# Side-chain requirements of a minibinder for an FBD domain-containing protein

The surface that the binder covers lies near the start of the target chain, where a β-strand is flanked by leucine-bearing loops and followed by a helix. The target is an FBD domain-containing protein from Brassicaceae, or possibly one domain of it.

Target sequence: MVCLPCLKTLQLRNVTYLNEDSLQRLLSNCPVLEDLLVDEGEVDNLRKVIVMVSSLQRLALCIPHDLDELVINTPSLKYFKIQYHSWKSHHKCLIEKMPKLREAFLDVYFPSMDRLIRSITSAKLLTFISLEDDVYIGEGFVFNQLQNLKLFLCKSNVSSLLVQLLKDSPKLRSLDLFVMEDHENSGIDGWNQPSTVPECLLSSLQTFKFLEYVGRPREREIATYILQNARRLKTATIMSQPGLYETLDMIKELALSPRASTACKLVFV

Starting minibinder, 72 residues: MRRWRLADPINASEIGSGRRDGRDYVRYVVTVVFQDDDGDTLTKTVTTTVEADSATLTITLDGMEITVTVSS

A model of the two together, with the target as the first chain:
Amino acid sequence: MVCLPCLKTLQLRNVTYLNEDSLQRLLSNCPVLEDLLVDEGEVDNLRKVIVMVSSLQRLALCIPHDLDELVINTPSLKYFKIQYHSWKSHHKCLIEKMPKLREAFLDVYFPSMDRLIRSITSAKLLTFISLEDDVYIGEGFVFNQLQNLKLFLCKSNVSSLLVQLLKDSPKLRSLDLFVMEDHENSGIDGWNQPSTVPECLLSSLQTFKFLEYVGRPREREIATYILQNARRLKTATIMSQPGLYETLDMIKELALSPRASTACKLVFV
Amino acid sequence: MRRWRLADPINASEIGSGRRDGRDYVRYVVTVVFQDDDGDTLTKTVTTTVEADSATLTITLDGMEITVTVSS
């Protein structure tokens, strides 16, 4: 009789657990598990998510409620997705480095995000969604392998987070950017451009895409900055908000802006 | 109003094997146990045959969905 050693994938959707330790115990009995999905429903039942699985290659966590404890130790992980938003103080968060990570998808807001960001610095593709105000992701990390970055940020954070991630990603080849208006009307005007040009703009960035562009001053200043400094840029794509009619003024403002790359094709979609 | 909850162990056991048309196969049973607030249990059992790399099974109860892949 062969038990649990044959389980390669496990998907748990809308599951209510008997005990707060039930998930951890279940996983301890899956020594060859390669793929795990935990997609919790809206019922607040699971207060601890402890994933210590050395064989795991793909992990997706979708947790719509506050946790008391988050532990991730998955040294073989190649794909990591987490959707987790918590406004309460989180006392225990232990996320170990994922040295084989290829892709990360982060839709997150919680106090210990710096530990999460440090754990995924080996990724080649990062999707980072952080639409809340006052986001801090830590300092002193480098994404040495990152080639593709997809950023979904709110207006109040874009100057700091975009600049930080560009500076920390010296080999970046592709940037997709979405900027959401703040929940509050901020009095913050203009783009705070960096004092030094990030290395990826000078040497590696080849494609830039601005999603749901409407021509707001902050959006225009960011797009202009990228166009003026990205020396290797091959294509810049400006995508209108769905249902939005492109204006001649929107096109002219960017098309007439100086470009660091004479070969750059500017496309409006 | 009963609320079922997943009890800890998911059990997958080999229940048989053989050879058919020159190919080996293995049969598995996957057992999932649920418990309610009164301590009553409900066991769901699904069987499958693995002739190739793997087989995928889904168990549902009250909107809960548990999908597993077993392999030889």

The binder's fifth strand pairs with the target strand from Lys8 to Arg13. An early binder loop runs along target residues Val15 to Leu18 and reaches the helix at Ser22, Arg25 and Leu26. All structures and outcomes here are computed rather than measured, and real binding may differ.

## 1. Glu14Lys and Ser71Thr

If the binder takes on Glu14Lys and Ser71Thr, its engagement with the target is predicted to be severely impaired. In the starting design, which is the current lead, Glu14 only grazes target Met1, while Ser71 pairs its backbone with target Cys6 and rests against Lys8. The mutant cannot be placed reliably, so the effects of charge reversal and added branching remain unresolved.

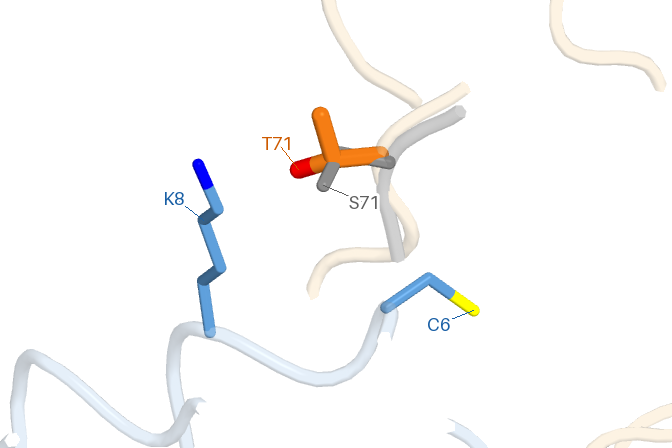
Ser71Thr beside target Cys6 and Lys8, with the old side chain gray, the new one orange and target residues blue. Each close-up shows one of several predicted models, with close polar atoms joined by dashes; a bond that most other predictions lack is treated as absent in the text.

## 2. Thr69His and Val70Lys

In the Thr69His and Val70Lys mutant, predicted recognition of the target is far poorer. Binder Thr69 forms backbone hydrogen bonds with target Lys8 and Thr9, and binder Val70 touches target Cys6. No dependable complex emerges, perhaps because two good strand formers are lost and a charge enters a nonpolar contact.

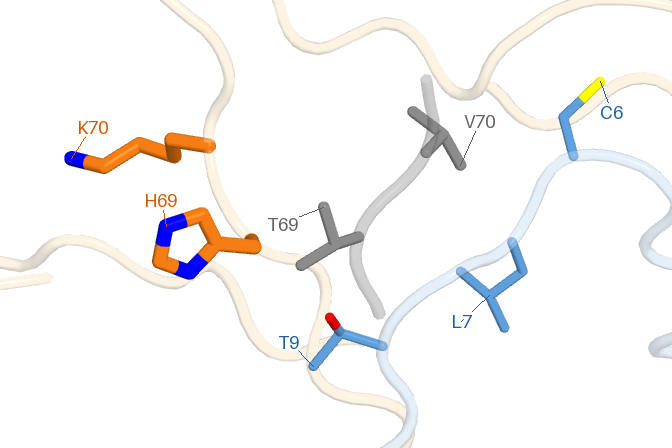
Thr69His and Val70Lys with target Cys6, Leu7 and Thr9.

## 3. Leu6Met, Asp8Leu and Gln35Arg

What Leu6Met, Asp8Leu and Gln35Arg do to modelled binding is leave it much as it is. Binder Met6 retains the contacts with target Val15 to Leu18, and binder Arg35 still meets Leu18. Binder Leu8 trades a hydrogen bond to target Ser22 and a salt bridge to Arg25 for packing against both and Leu26, possibly an even exchange. The mutations are not kept.

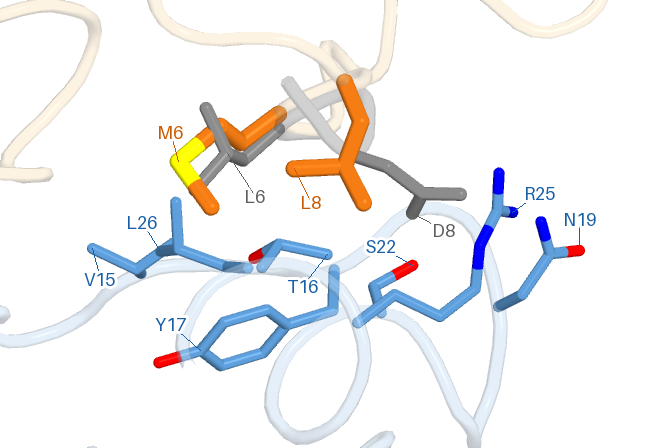
Leu6Met and Asp8Leu with target Val15, Tyr17, Ser22, Arg25 and Leu26.

## 4. Asp8Glu, Ser13Phe and Val70Trp

Should the binder carry Asp8Glu, Ser13Phe and Val70Trp, its affinity is expected to fall sharply. In the current lead, Asp8 bonds to the target helix, Ser13 skims target Met1 and Cys3, and Val70 meets target Cys6. Tryptophan may be too large for that last site, but the mutant yields no trustworthy arrangement in which to check.

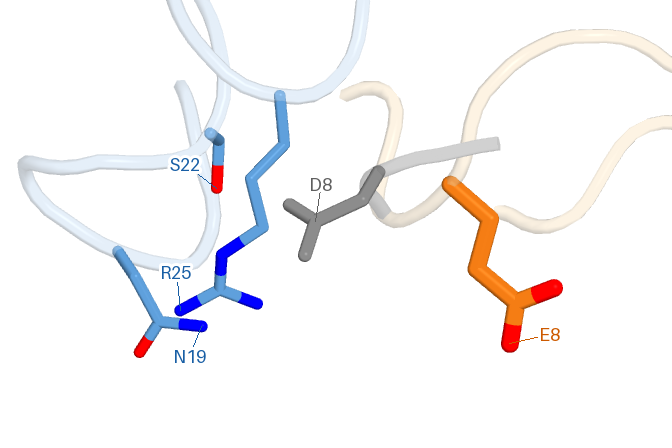
Asp8Glu, overlaid on the earlier design's pose, near target Asn19, Ser22 and Arg25.

## 5. Ala12Tyr, Met64Ser and Ile66Tyr

With Ala12Tyr, Met64Ser and Ile66Tyr, computed affinity falls. Binder Ala12 lies lightly against the target loop around Leu4, binder Met64 covers target Asn14 to Thr16, and binder Ile66 meets target Leu12. The mutant's placement is uncertain; serine may give up packing, while the tyrosines may crowd their sites.

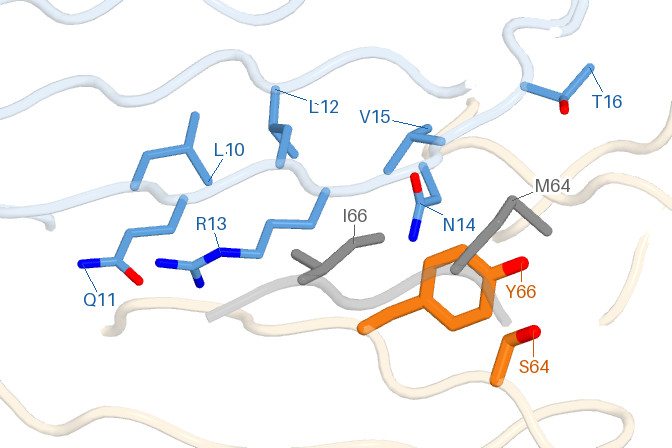
Met64Ser and Ile66Tyr, overlaid on the earlier design's pose, along target Leu10 to Thr16.

## 6. Asp8Ala, Glu14Arg and Glu65Arg

If the binder acquires Asp8Ala, Glu14Arg and Glu65Arg, engagement is predicted to suffer greatly. Binder Asp8 and Glu65 form salt bridges with target Arg25 and Arg13, respectively, whereas binder Glu14 is peripheral. The mutant finds no clear docking position, plausibly in part because arginine would now face arginine.

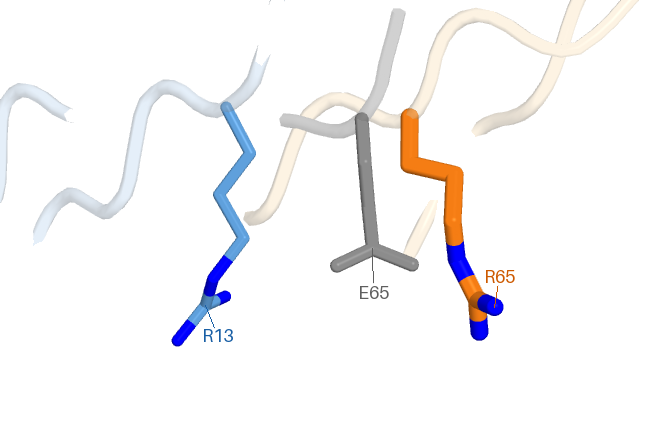
Glu65Arg, overlaid on the earlier design's pose, opposite target Arg13.

## 7. Ser13Leu and Tyr28Trp

In the Ser13Leu and Tyr28Trp mutant, modelled recognition is essentially intact. Binder Trp28 leans on target Cys6 as tyrosine does, and binder Leu13 makes no lasting contact where serine has only a marginal one. The added bulk appears to find no new partner, and the starting design remains the current lead.

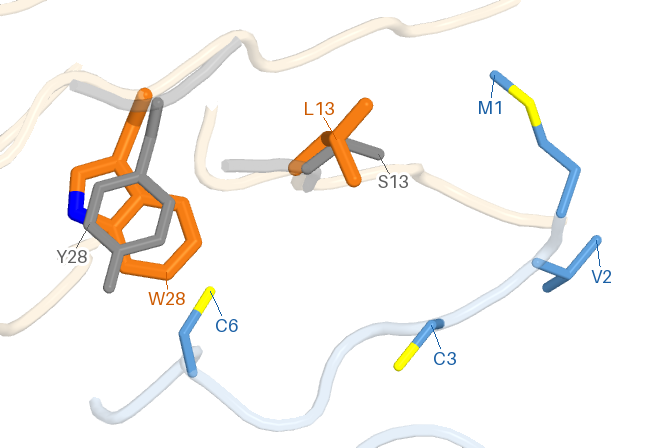
Tyr28Trp and Ser13Leu with target Met1, Val2, Cys3 and Cys6.

## 8. Ala12Ile, Val29Glu and Val70Leu

What Ala12Ile, Val29Glu and Val70Leu do to predicted binding is strengthen it greatly. Binder Ile12 packs against target Leu4 and Leu7, which alanine scarcely reaches, and binder position 70 moves its contact from target Cys6 to Leu7. Binder position 29 has no stable contact before or after. Elsewhere, binder Ser71 gains a hydrogen bond to the target Cys6 backbone, while binder Glu65 loses its salt bridge with target Arg13.

Better burial of the target's leucines is a reasonable explanation, although no single mutation can be credited. This mutant becomes the current lead.

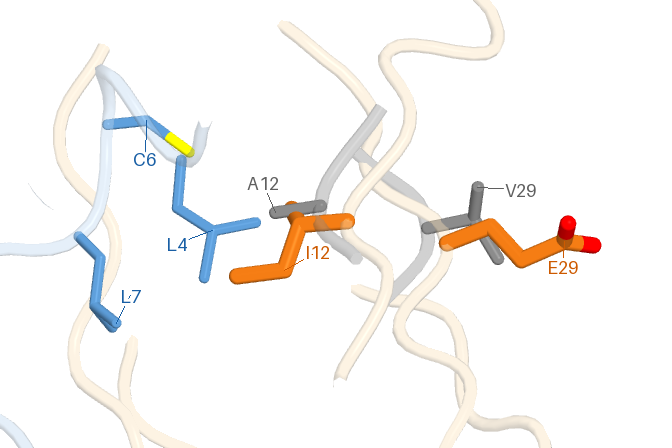
Ala12Ile and Val29Glu with target Leu4, Cys6 and Leu7.

## 9. Arg5Asn and Ile66Thr

Should the binder carry Arg5Asn and Ile66Thr, its affinity is expected to drop steeply. Binder Arg5 lies along target Thr16 to Leu18, and binder Ile66 against target Leu12. Both replacements are smaller and offer less nonpolar surface, which may be why no credible complex forms.

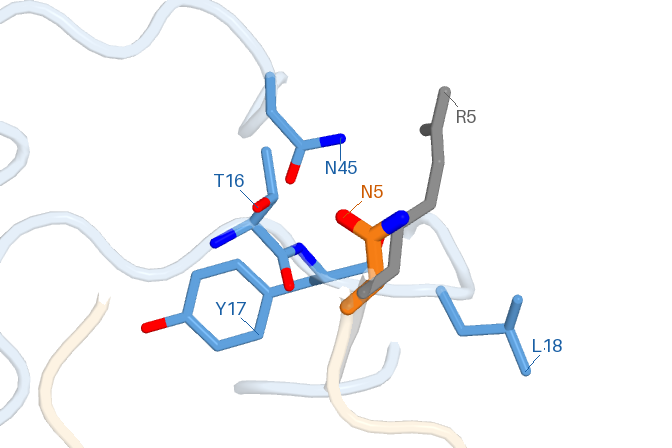
Arg5Asn, overlaid on the earlier design's pose, with target Thr16, Tyr17, Leu18 and Asn45.

## 10. Asp8Leu, Tyr28Phe and Met64Asp

With Asp8Leu, Tyr28Phe and Met64Asp, predicted affinity falls. Binder Leu8 again replaces polar bonds to the target helix with packing, and binder Phe28 still touches target Cys6. Binder Asp64, however, loses methionine's contacts with target Asn14 and Val15.

The whole binder shifts: its Gly63, Glu65 and Ile66 lose interactions with the target, while its Ala55 gains backbone bonds to target Cys6, Lys8 and Thr9. A short, charged residue at 64 may loosen the strand, though its effect is not isolated.

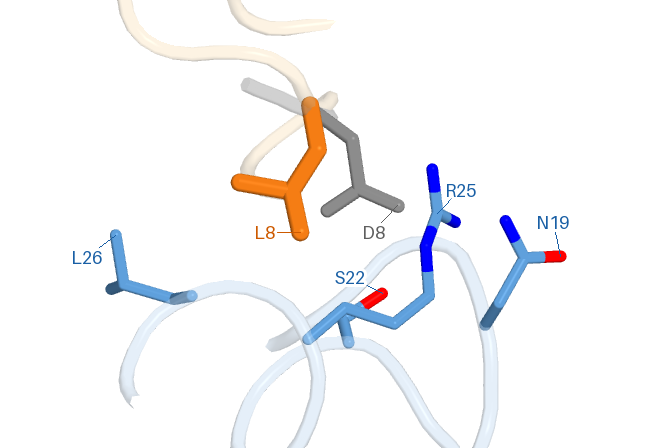
Asp8Leu with target Asn19, Ser22, Arg25 and Leu26.

## 11. Leu6Val, Ile12Val and Ile66Gln

If the binder takes on Leu6Val, Ile12Val and Ile66Gln, modelled engagement is badly impaired. The original residues cover, in turn, target Val15 and Tyr17, Leu4 and Leu7, and Leu12. The mutant has no well-defined position, consistent with shorter or more polar side chains weakening several hydrophobic patches at once.

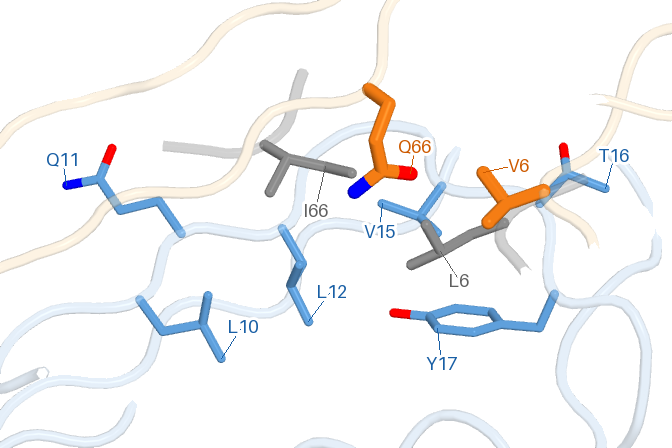
Leu6Val and Ile66Gln with target Leu10 to Leu12 and Val15 to Tyr17.

## 12. Ile12Ala, Met64Gln and Ser71Thr

In the Ile12Ala, Met64Gln and Ser71Thr mutant, computed recognition is far poorer. Alanine presumably surrenders the packing against target Leu4 and Leu7, while the other mutations alter residues facing target Asn14 and Val15, and Cys6 and Lys8. As with the earlier Ser71Thr mutant, no reliable complex results, which casts suspicion on threonine without isolating it.

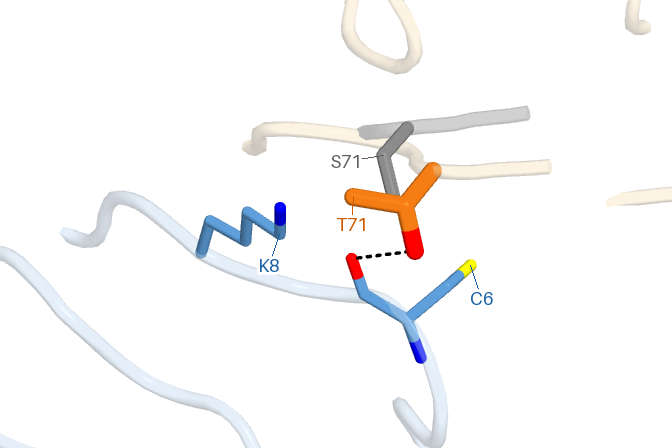
Ser71Thr next to target Cys6 and Lys8.

## 13. Asn11Thr and Gly63Asp

The predicted effect of Asn11Thr and Gly63Asp is to leave binding about as it is. Binder position 11 stays at the fringe, brushing target Leu4, and binder Asp63 keeps glycine's hydrogen bond to target Asn14. That bond uses the binder's backbone, which may explain the tolerance. Neither mutation is carried forward.

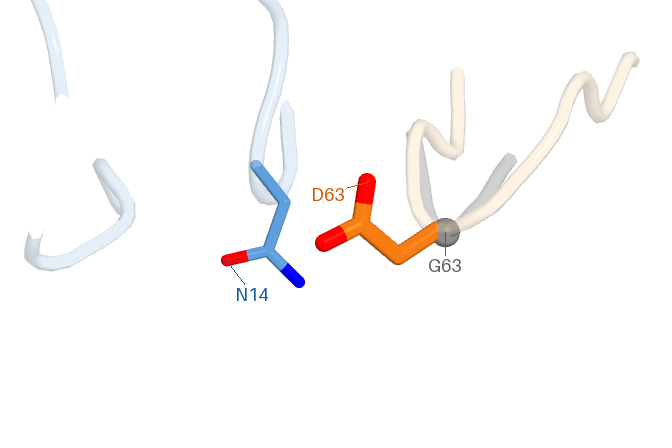
Gly63Asp beside target Asn14.

## 14. Leu6Tyr and Met64Tyr

Should the binder carry Leu6Tyr and Met64Tyr, its affinity is expected to fall a long way. Binder Leu6 and Met64 both rest on target Val15, and two aromatic rings might not fit around it. This remains an inference, since the mutant cannot be positioned with confidence.

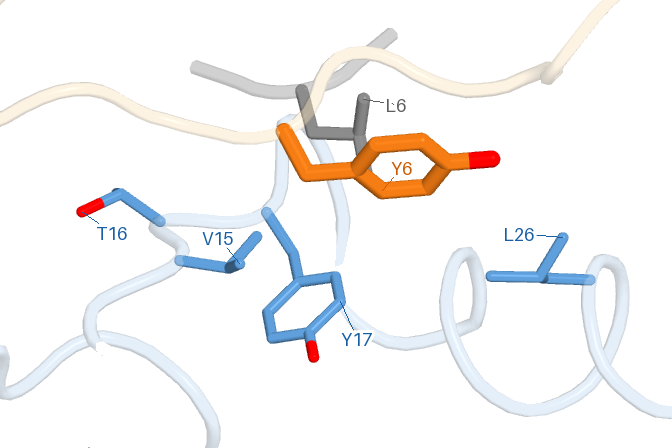
Leu6Tyr with target Val15, Thr16, Tyr17 and Leu26.

## 15. Ser54Thr and Val68Met

With Ser54Thr and Val68Met, computed affinity rises. Binder position 54 has no persistent target contact in either form, while binder Met68 meets target Leu7 as valine does. Binder Ile10 gains a contact with target Leu4. The longer, flexible methionine may fill this hydrophobic region better, but a contribution from threonine cannot be excluded. Both mutations pass into the current lead.

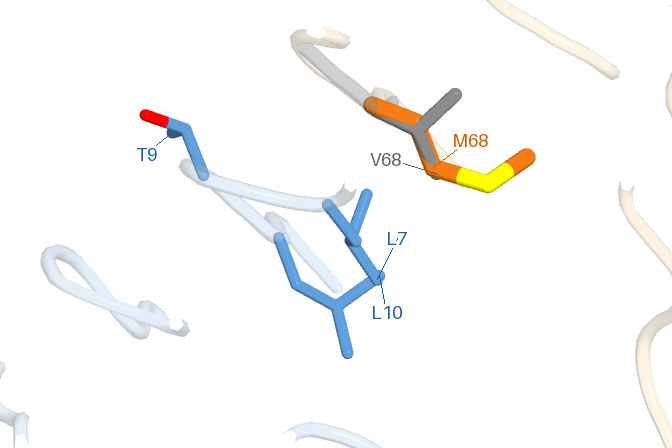
Val68Met with target Leu7, Thr9 and Leu10.

## 16. Asn11Ser, Ala52Gly and Met64Gln

If the binder takes on Asn11Ser, Ala52Gly and Met64Gln, engagement is predicted to be roughly preserved. Binder Gln64 still covers target Asn14 and Val15 and adds a hydrogen bond to the Thr16 backbone; binder Ser11 and Gly52 make no sustained contact. Binder Asp8 and Ile10 lose packing against target Ser22 and Leu4, respectively, perhaps offsetting the new bond. The current lead is unchanged.

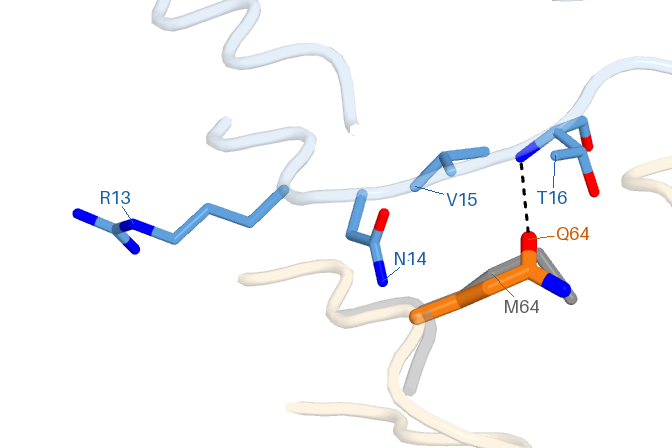
Met64Gln with target Arg13 to Thr16.

## 17. Pro9Ala, Met64Gln and Met68Ile

In the Pro9Ala, Met64Gln and Met68Ile mutant, predicted recognition is far poorer. The contacts do not explain this: binder Gln64 behaves as in the preceding mutant, binder Ile68 still meets target Leu7, and binder position 9 loses only a faint touch on target Val2. Loss of proline's rigidity or methionine's reach could matter.

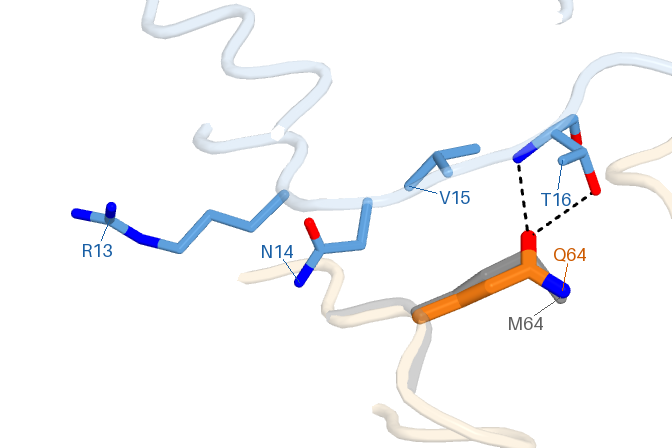
Met64Gln beside target Arg13, Asn14, Val15 and Thr16.

## The resulting design and the target's preferences

The best design overall is mutant 15, which carries Ala12Ile, Val29Glu, Ser54Thr, Val68Met and Val70Leu. Its interface is confidently modelled, and it is predicted to bind far better than the starting design.

Final sequence: MRRWRLADPINISEIGSGRRDGRDYVRYEVTVVFQDDDGDTLTKTVTTTVEADTATLTITLDGMEITMTLSS

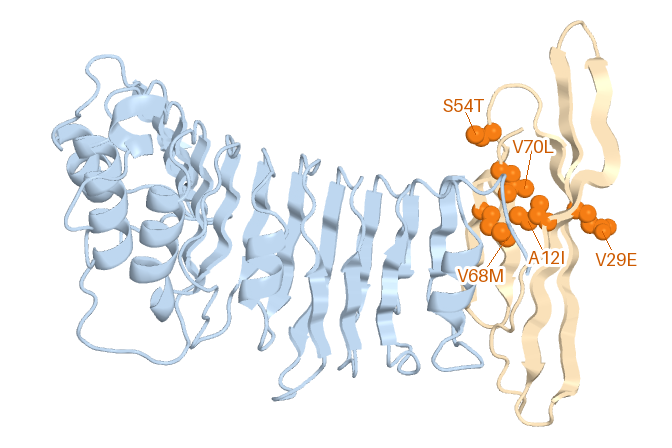
The final complex, with the target pale blue, the binder pale orange and side chains that differ from the start as orange spheres.

The predictions favor a binder that pairs its backbone with the target through positions 65, 67, 69 and 71, and through position 6 in the loop. On that framework, they favor substantial, nonaromatic hydrophobic side chains around target Leu4, Cys6 and Leu7, supplied by binder Ile12, Met68 and Leu70. They also favor keeping binder Ile66 against target Leu12, binder Arg5 along target Thr16 to Leu18, and serine at binder position 71.

Among the more accommodating binder positions, 6 accepts leucine or methionine, 64 methionine or glutamine, and 28 tyrosine or tryptophan, while 8 can meet the target helix with aspartate or leucine. Because the mutations come in combinations, the warnings are provisional: the predictions disfavor tyrosine at 6, 12, 64 or 66, short polar residues at 64, polar residues at 66, arginine at 65, and lysine or tryptophan at 70.